# Reading a minibinder's interface with an FtsK gamma domain

The target is a protein from Betaproteobacteria that contains an FtsK gamma domain. Its binding site combines helical surface with neighbouring loops, and the binder is an 87-residue minibinder.

Target sequence: MIRGHDIDESIKGSRLDPLYQEARDLVLKGRHASISMVQRHLRIGYNHAARLLEAMEGDILGPQNASGVRQFLSTVTPPAAADRRTS

Starting binder: SEEEEYSEDEILDILDNALTYIKKGKFSPAMVKRIAKLLGLDVDKVKKAADKVLKAVKNGKGEEEEDEVINNFKKDILEEVKKKKKS

This is the structural model for those sequences.
Amino acid sequence: MIRGHDIDESIKGSRLDPLYQEARDLVLKGRHASISMVQRHLRIGYNHAARLLEAMEGDILGPQNASGVRQFLSTVTPPAAADRRTS
Amino acid sequence: SEEEEYSEDEILDILDNALTYIKKGKFSPAMVKRIAKLLGLDVDKVKKAADKVLKAVKNGKGEEEEDEVINNFKKDILEEVKKKKKS
């Protein structure tokens, strides 16, 4: 059950993607820039989720470091400290 | 406490990192061994699973087929981790 089939290929995975804001909100709420998390919660394909996270570079996320991890930009304030670790 | 047990989310993060390297053509035998060691899995099983993704990326048959192979890779690794746990 994969979403996004009706999204124009020219904007799919970009900041103009209708799913961009939803993906962005998930990442902020969870304080976790995870391809798998976005993929599963939005029910989209791996490559679509990966592109949405790449599009967040410069918005809420920095570039991938040597470990493949993206940090939140220093300008991003956590929303009301709702973020909690589950482990 | 869960000192040496990775959550499903943590396992998926490790796999997403590996997938980043596979798609960039920077995948190595050392990475296969490290992933297998981190997850307590047979190196051969991890290699066989990762090789399927490598073939899909190199064949260039499109994102939908690539996504399916990637999803199966994650599923197979998670199942192997479950088999290694005594619960």

At the start, the binder's first and fourth helices face the target's helical residues Ser36, Gln39, Tyr46, Asn47 and Arg51. The first helix also reaches the target's loop residues His32, Ser34, Gln64 and Ala66.

Every structure and outcome here is computed, with each mutant judged at its predicted interface and nothing measured. All mutations are in the binder, each made on the running best.

## Y21K+E63D

Does predicted binding survive Y21K+E63D intact? Yes, intact. Binder Tyr21 hydrogen-bonds to the backbone of target Ala66, whereas lysine only grazes that loop. The shorter Asp63 keeps glutamate's salt bridge to target Arg51. With no advantage, the starting design remains the running best.

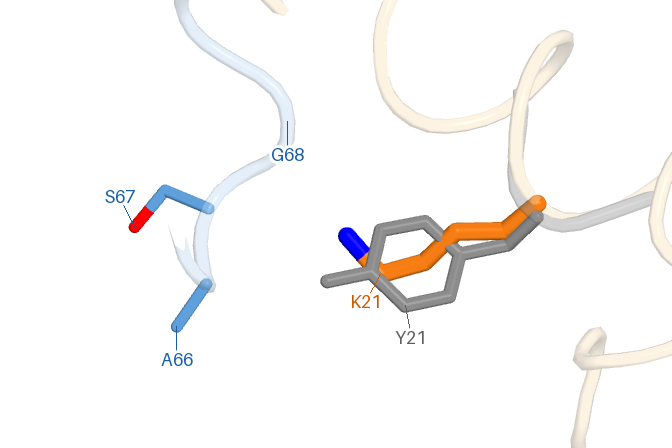
Y21K beside target Ala66, Ser67 and Gly68, with the old side chain gray, the new one orange and target residues blue. The close-ups each come from a single predicted structure, whose polar contacts are dashed; only those that persist from model to model count as bonds in the text.

## L19Y+E63D

Should we expect tighter or looser binding after L19Y+E63D? Looser. Binder Tyr19 lies against target Tyr46, as leucine does, and adds a hydrogen bond to target Asn47, while binder Lys23 loses its own bond to that residue. Asp63 keeps its contacts and was tolerated before, so suspicion falls on the bulkier tyrosine.

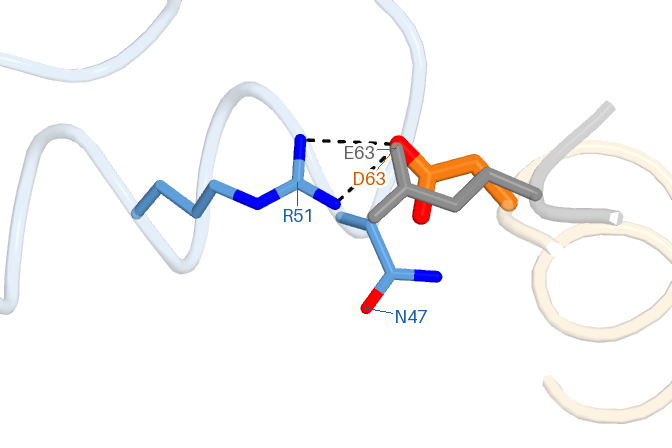
E63D with target Asn47 and Arg51.

## D13K+D67N

Does the D13K+D67N mutant hold the target more tightly in the model? Seemingly not; its grip loosens drastically, and no reliable pose emerges. In the running best, Asp13 hydrogen-bonds to target His32 and Ser34, and Asp67 to the backbone and side chain of target Asn47. Both carboxylates disappear together, so we cannot divide the blame.

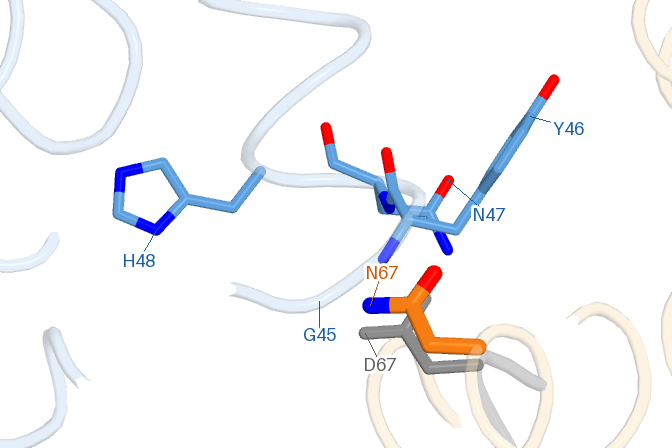
D67N laid onto the earlier design's pose, with target Gly45, Tyr46, Asn47 and His48.

## L19F+D67S

Does modelled binding survive L19F+D67S? No, it weakens severely, leaving no trustworthy placement. One mutation enlarges the binder side chain beside target Tyr46. The other shortens the one nestled against target Gly45, Tyr46 and Asn47. Either could be responsible.

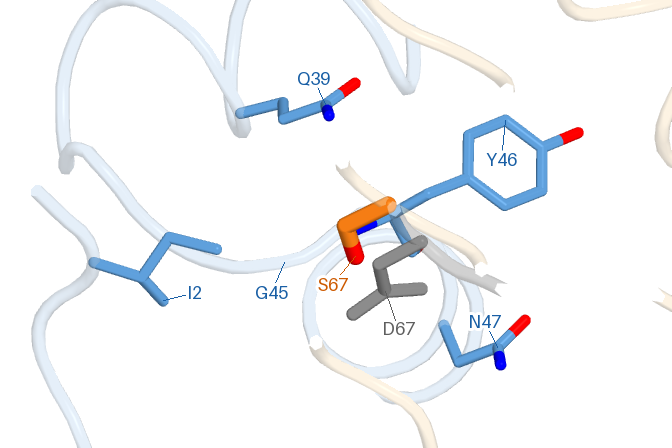
D67S near target Gln39, Gly45, Tyr46 and Asn47.

## D67S

Is binding predicted to be tighter or looser after D67S alone? Far looser, again without a dependable pose. This mutation is enough to account for the previous collapse. Backbone NH groups at the start of a helix, where target Asn47 sits, welcome a negative hydrogen-bond acceptor. Serine probably lacks both the reach and the charge.

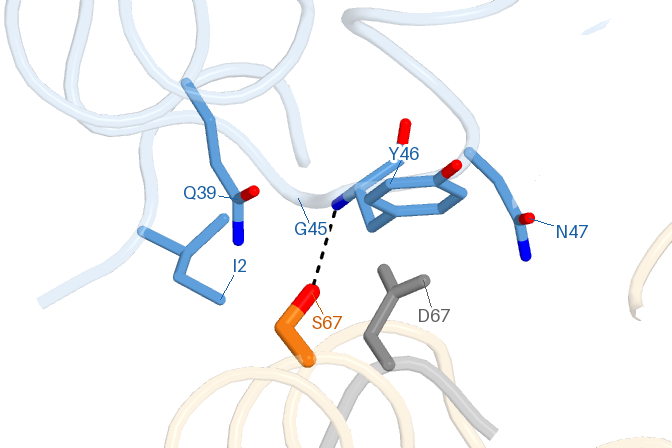
D67S with target Gly45, Tyr46 and Asn47.

## K24R

Does the K24R mutant have a firmer predicted hold? Seemingly not; its grip stays similar. Binder Lys24 hydrogen-bonds to target Gln64, while arginine finds no steady partner. That bond appears dispensable here, and the running best is unchanged.

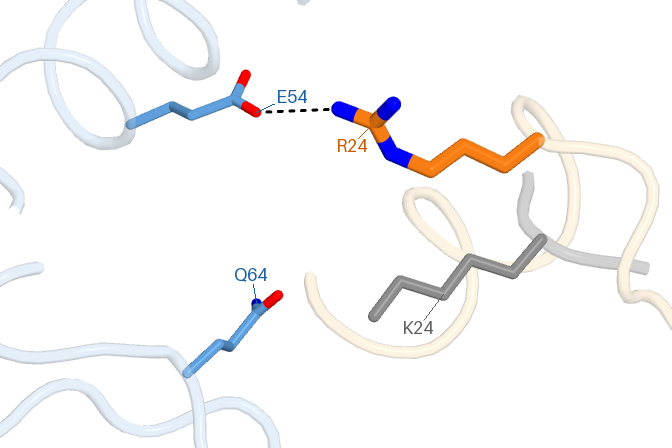
K24R near target Glu54 and Gln64.

## L38M

Does computed binding come through L38M intact? Yes, much as it was. Neither side chain, on the binder's second helix, makes lasting contact with the target. Binder Asn17 gains a hydrogen bond to the backbone of target Gly68, but with no overall benefit the mutation is left behind.

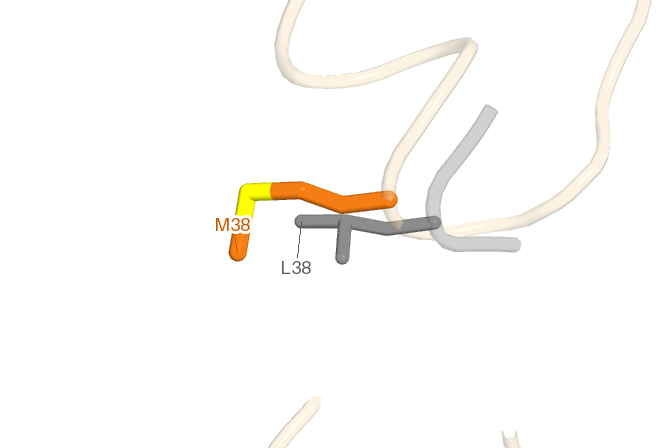
L38M, with no target residue close enough to draw.

## L19Y+Y21L

Tighter or looser in the model after L19Y+Y21L? Looser. Binder Leu21 gives up the bond to target Ala66 and rests on Ser67 and Gly68, while binder Tyr19 stays against target Tyr46. Contacts gained by binder Asp16 and Asn17 do not explain a decline. Both mutants containing Tyr19 fare worse, hinting that its bulk is unwelcome, though neither isolates it.

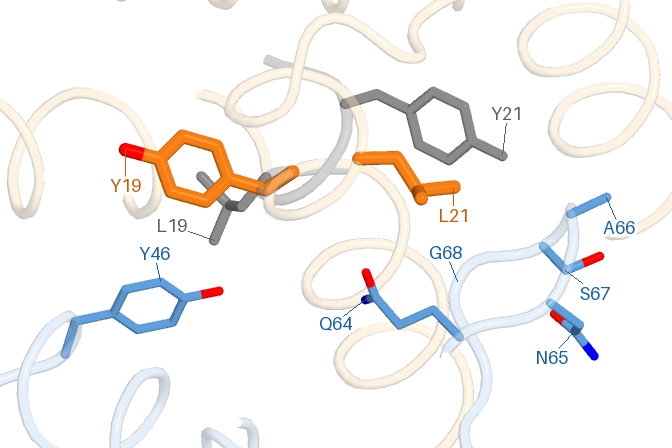
L19Y+Y21L with target Tyr46 and the loop from Gln64 to Gly68.

## L12N+E63H

Is the L12N+E63H mutant expected to hold on more tightly? Seemingly not; its grip loosens. Binder Leu12 lies against target Ser36 and Arg40, but asparagine keeps only Ser36. Binder His63 still touches target Asn47 but loses the salt bridge to Arg51. Either loss could contribute.

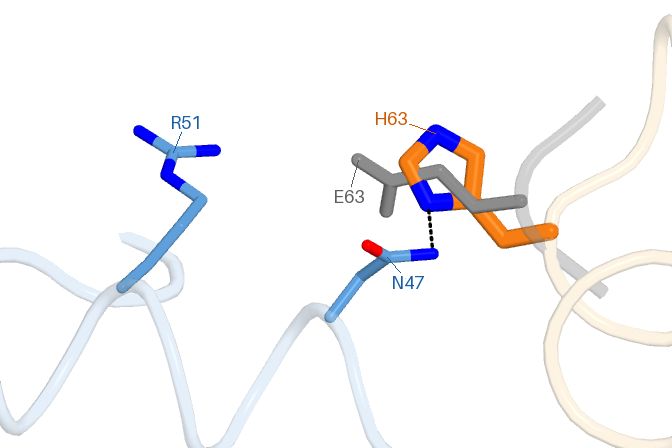
E63H with target Asn47 and Arg51.

## Y21F

Does predicted binding survive Y21F? Yes, and it improves. Removing the hydroxyl costs the hydrogen bond to target Ala66, but the ring now settles against Ala66, Ser67 and Gly68. Binder Asn17 also meets target Gly68, and binder Asp16 engages target Tyr46, although binder Lys74 leaves that ring.

A flat, nonpolar ring plausibly suits a loop whose small residues leave its backbone exposed. Leu21 made some of the same contacts alongside Tyr19, so those contacts alone guarantee nothing. Y21F becomes the running best.

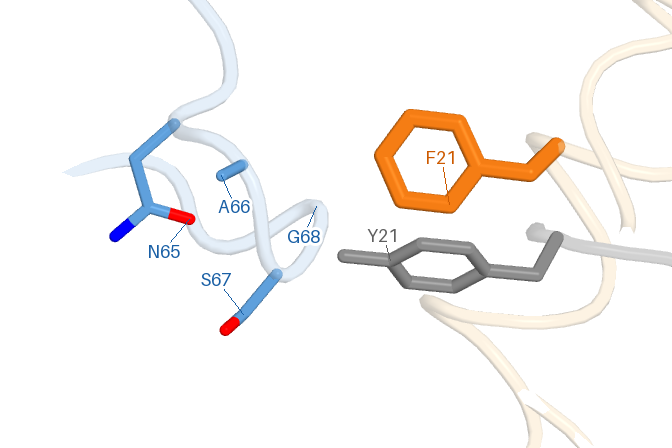
Y21F beside target Asn65, Ala66, Ser67 and Gly68.

## N17T+E64A

Tighter or looser predicted binding after N17T+E64A? Looser. Binder Asn17 sits against target Gly68, which threonine merely brushes, and binder Asp16 and Phe21 lose their respective contacts with target Tyr46 and Ala66. Binder Glu64 only skims target His5, and alanine has no steady contact. Position 17 is the likelier cause, though it is not tested alone.

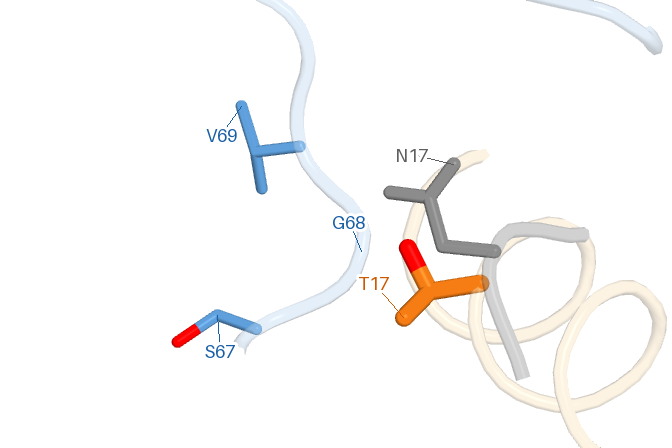
N17T near target Ser67, Gly68 and Val69.

## T20I

Does the T20I mutant grip more tightly in the prediction? Seemingly not; it loosens. Binder Thr20 hydrogen-bonds to target Gln64 and, through its backbone, to target Tyr46. Isoleucine leans on Gln64 and Gly68 but makes neither bond, and binder Asp16 also loses Tyr46. A larger, greasy side chain seems to disturb a close polar fit.

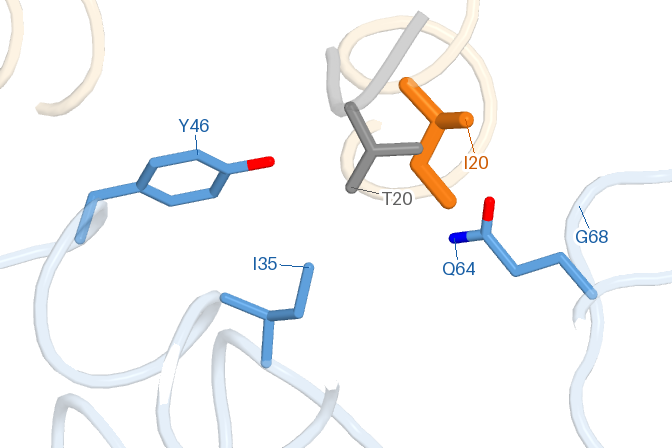
T20I among target Ile35, Tyr46, Gln64 and Gly68.

## R34L

Does modelled binding survive R34L intact? No, it weakens. From the binder's second helix, Arg34 reaches out to hydrogen-bond with target Ser67. Leucine is shorter and has no side-chain donor, which probably explains the cost. Binder Asp16 also loses its packing against target Tyr46.

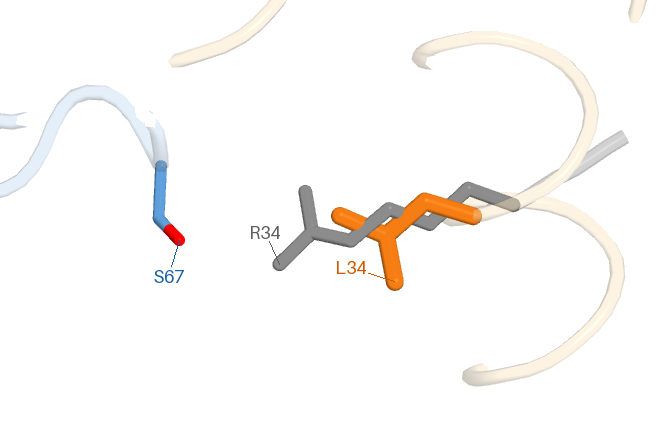
R34L near target Ser67.

## T20N+K24R

Should we expect tighter or looser binding after T20N+K24R? Looser. Binder Asn20 keeps the bond to target Gln64 but loses the backbone bond to Tyr46, and binder Arg24 scarcely reaches Gln64. As with T20I, binder Asp16 and Asn17 lose contacts too. K24R was neutral on the starting design, so position 20 probably needs threonine's shape as well as its polarity.

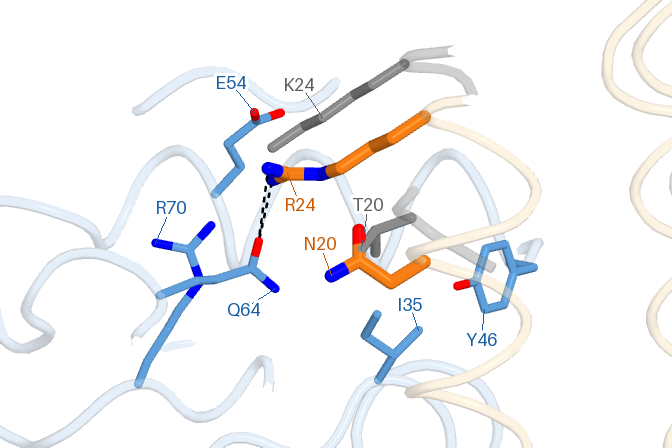
T20N+K24R with target Ile35, Tyr46, Glu54, Gln64 and Arg70.

## D9T+D16M

Does the D9T+D16M mutant have a tighter computed hold? Seemingly not; its grip loosens greatly. Binder Thr9 loses aspartate's salt bridge to target Arg40. Binder Met16 still lies against target Ile35 and Tyr46, but cannot reproduce aspartate's hydrogen bonds to the backbone and side chain of target Ser36. Binder Asn71 and Lys74 also lose bonds to target Gln39 and Ser36, respectively. Filling the space apparently does not replace this polar network.

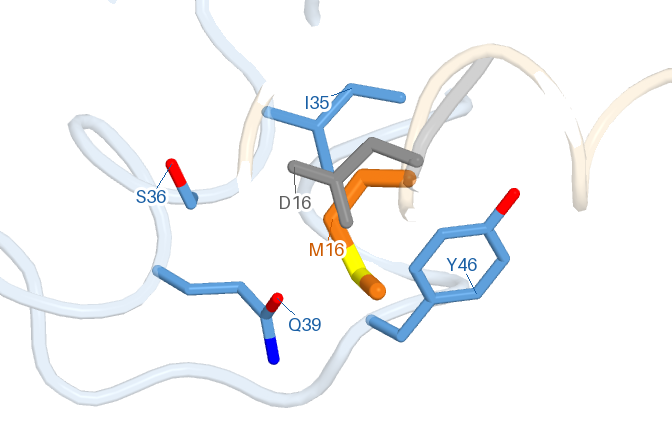
D16M among target Ile35, Ser36, Gln39 and Tyr46.

## D13S

Does predicted binding survive D13S intact? No, it weakens. Binder Asp13 bonds to both His32 and Ser34 of the target, whereas serine only grazes Ser34, probably for lack of reach. Binder Asp16, Thr20 and Arg34 lose contacts as well, suggesting that Asp13 helps seat the whole helix.

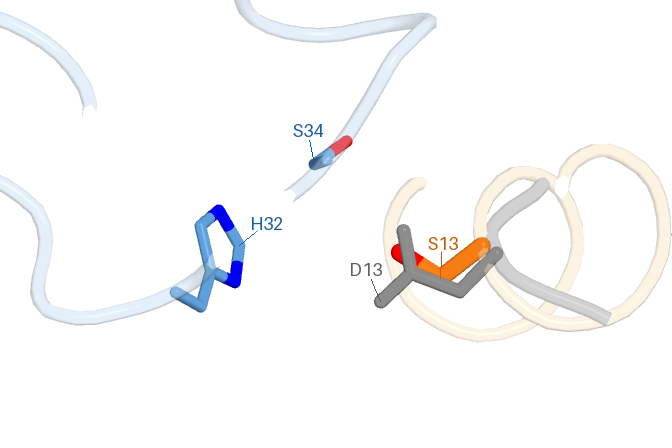
D13S with target His32 and Ser34.

## L19G+D42S

Tighter or looser in the model after L19G+D42S? Tighter. Binder Gly19 gives up nearly all of leucine's contact with target Tyr46, and binder loop position 42 has no steady contact before or after. Binder Asp9 even loses its salt bridge to target Arg40, which points to Asp16 as the larger loss in D9T+D16M.

The contacts do not explain the gain. Extra room beside Tyr46 would fit the poorer results with Tyr19, but neither mutation is isolated. Both join Y21F in the running best.

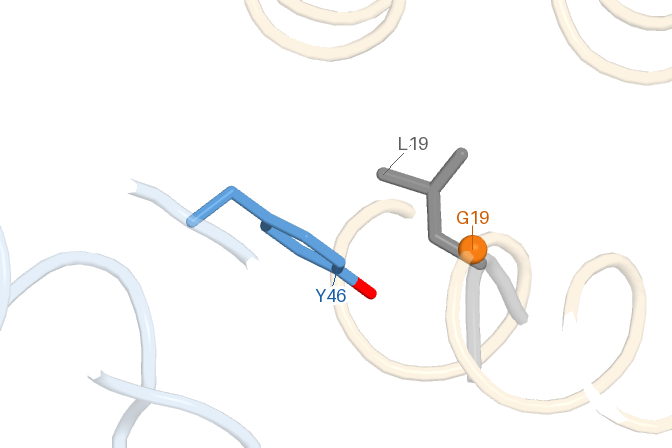
L19G beside target Tyr46.

## D16N+D67Q

Is the D16N+D67Q mutant predicted to hold on more tightly? Seemingly not; its grip loosens so much that no credible pose remains. Neutral amides replace the binder carboxylates that bond to the target backbone at Ser36 and at Tyr46 and Asn47. Lost charge is a plausible cause, though either position could be decisive.

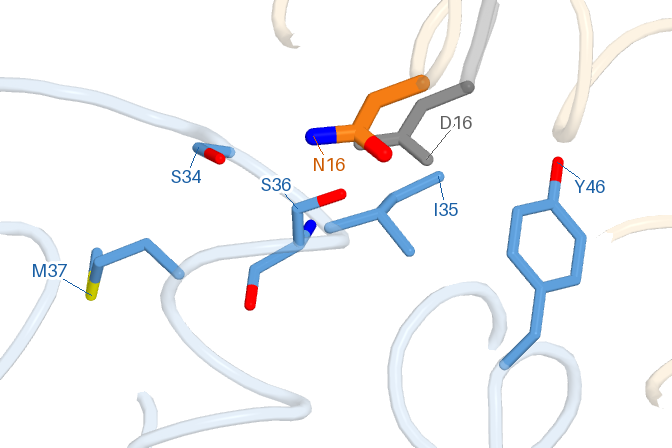
D16N laid onto the earlier design's pose, with target Ser34, Ile35, Ser36, Met37 and Tyr46.

## D13S+K24D

Does computed binding survive D13S+K24D? No, it weakens drastically, and the binder cannot be placed with confidence. The mutations remove the side chains that bond to target His32, Ser34 and Gln64. Binder Lys24 sits near the like-charged target Arg70, so aspartate might seem attractive, yet it brings no rescue. D13S alone cost less on the previous running best, suggesting that K24D or the changed background adds harm.

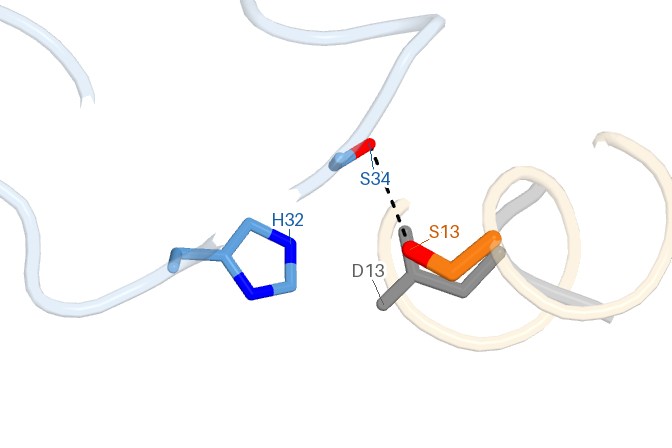
D13S near target His32 and Ser34.

## What the target wants

The best design overall carries L19G+Y21F+D42S. It is predicted to bind far better than the start, with a confidently modelled interface.

Final binder: SEEEEYSEDEILDILDNAGTFIKKGKFSPAMVKRIAKLLGLSVDKVKKAADKVLKAVKNGKGEEEEDEVINNFKKDILEEVKKKKKS

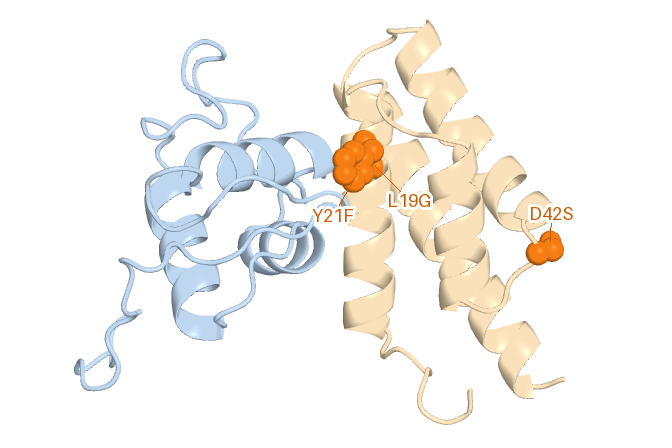
The final complex, with the target pale blue, the binder pale orange and side chains that differ from the start as orange spheres.

The predictions favor a binder anchored by aspartates: Asp67 at target Tyr46 and Asn47, Asp13 at target His32 and Ser34, and Asp16 at target Ser36. The evidence is most direct for Asp67 and Asp13, since Asp16 changes only in pairs.

Along the target loop from Gln64 to Gly68, they favor the binder's compact, polar Thr20, nonpolar aromatic Phe21, long hydrogen-bond donor Arg34 and probably Asn17. Either acid seems to serve at binder position 63, opposite target Arg51. Glycine at binder position 19 is favored together with Ser42.

The predictions argue against shortening or neutralizing the anchoring aspartates, enlarging Thr20 and, more tentatively, placing an aromatic ring at binder position 19.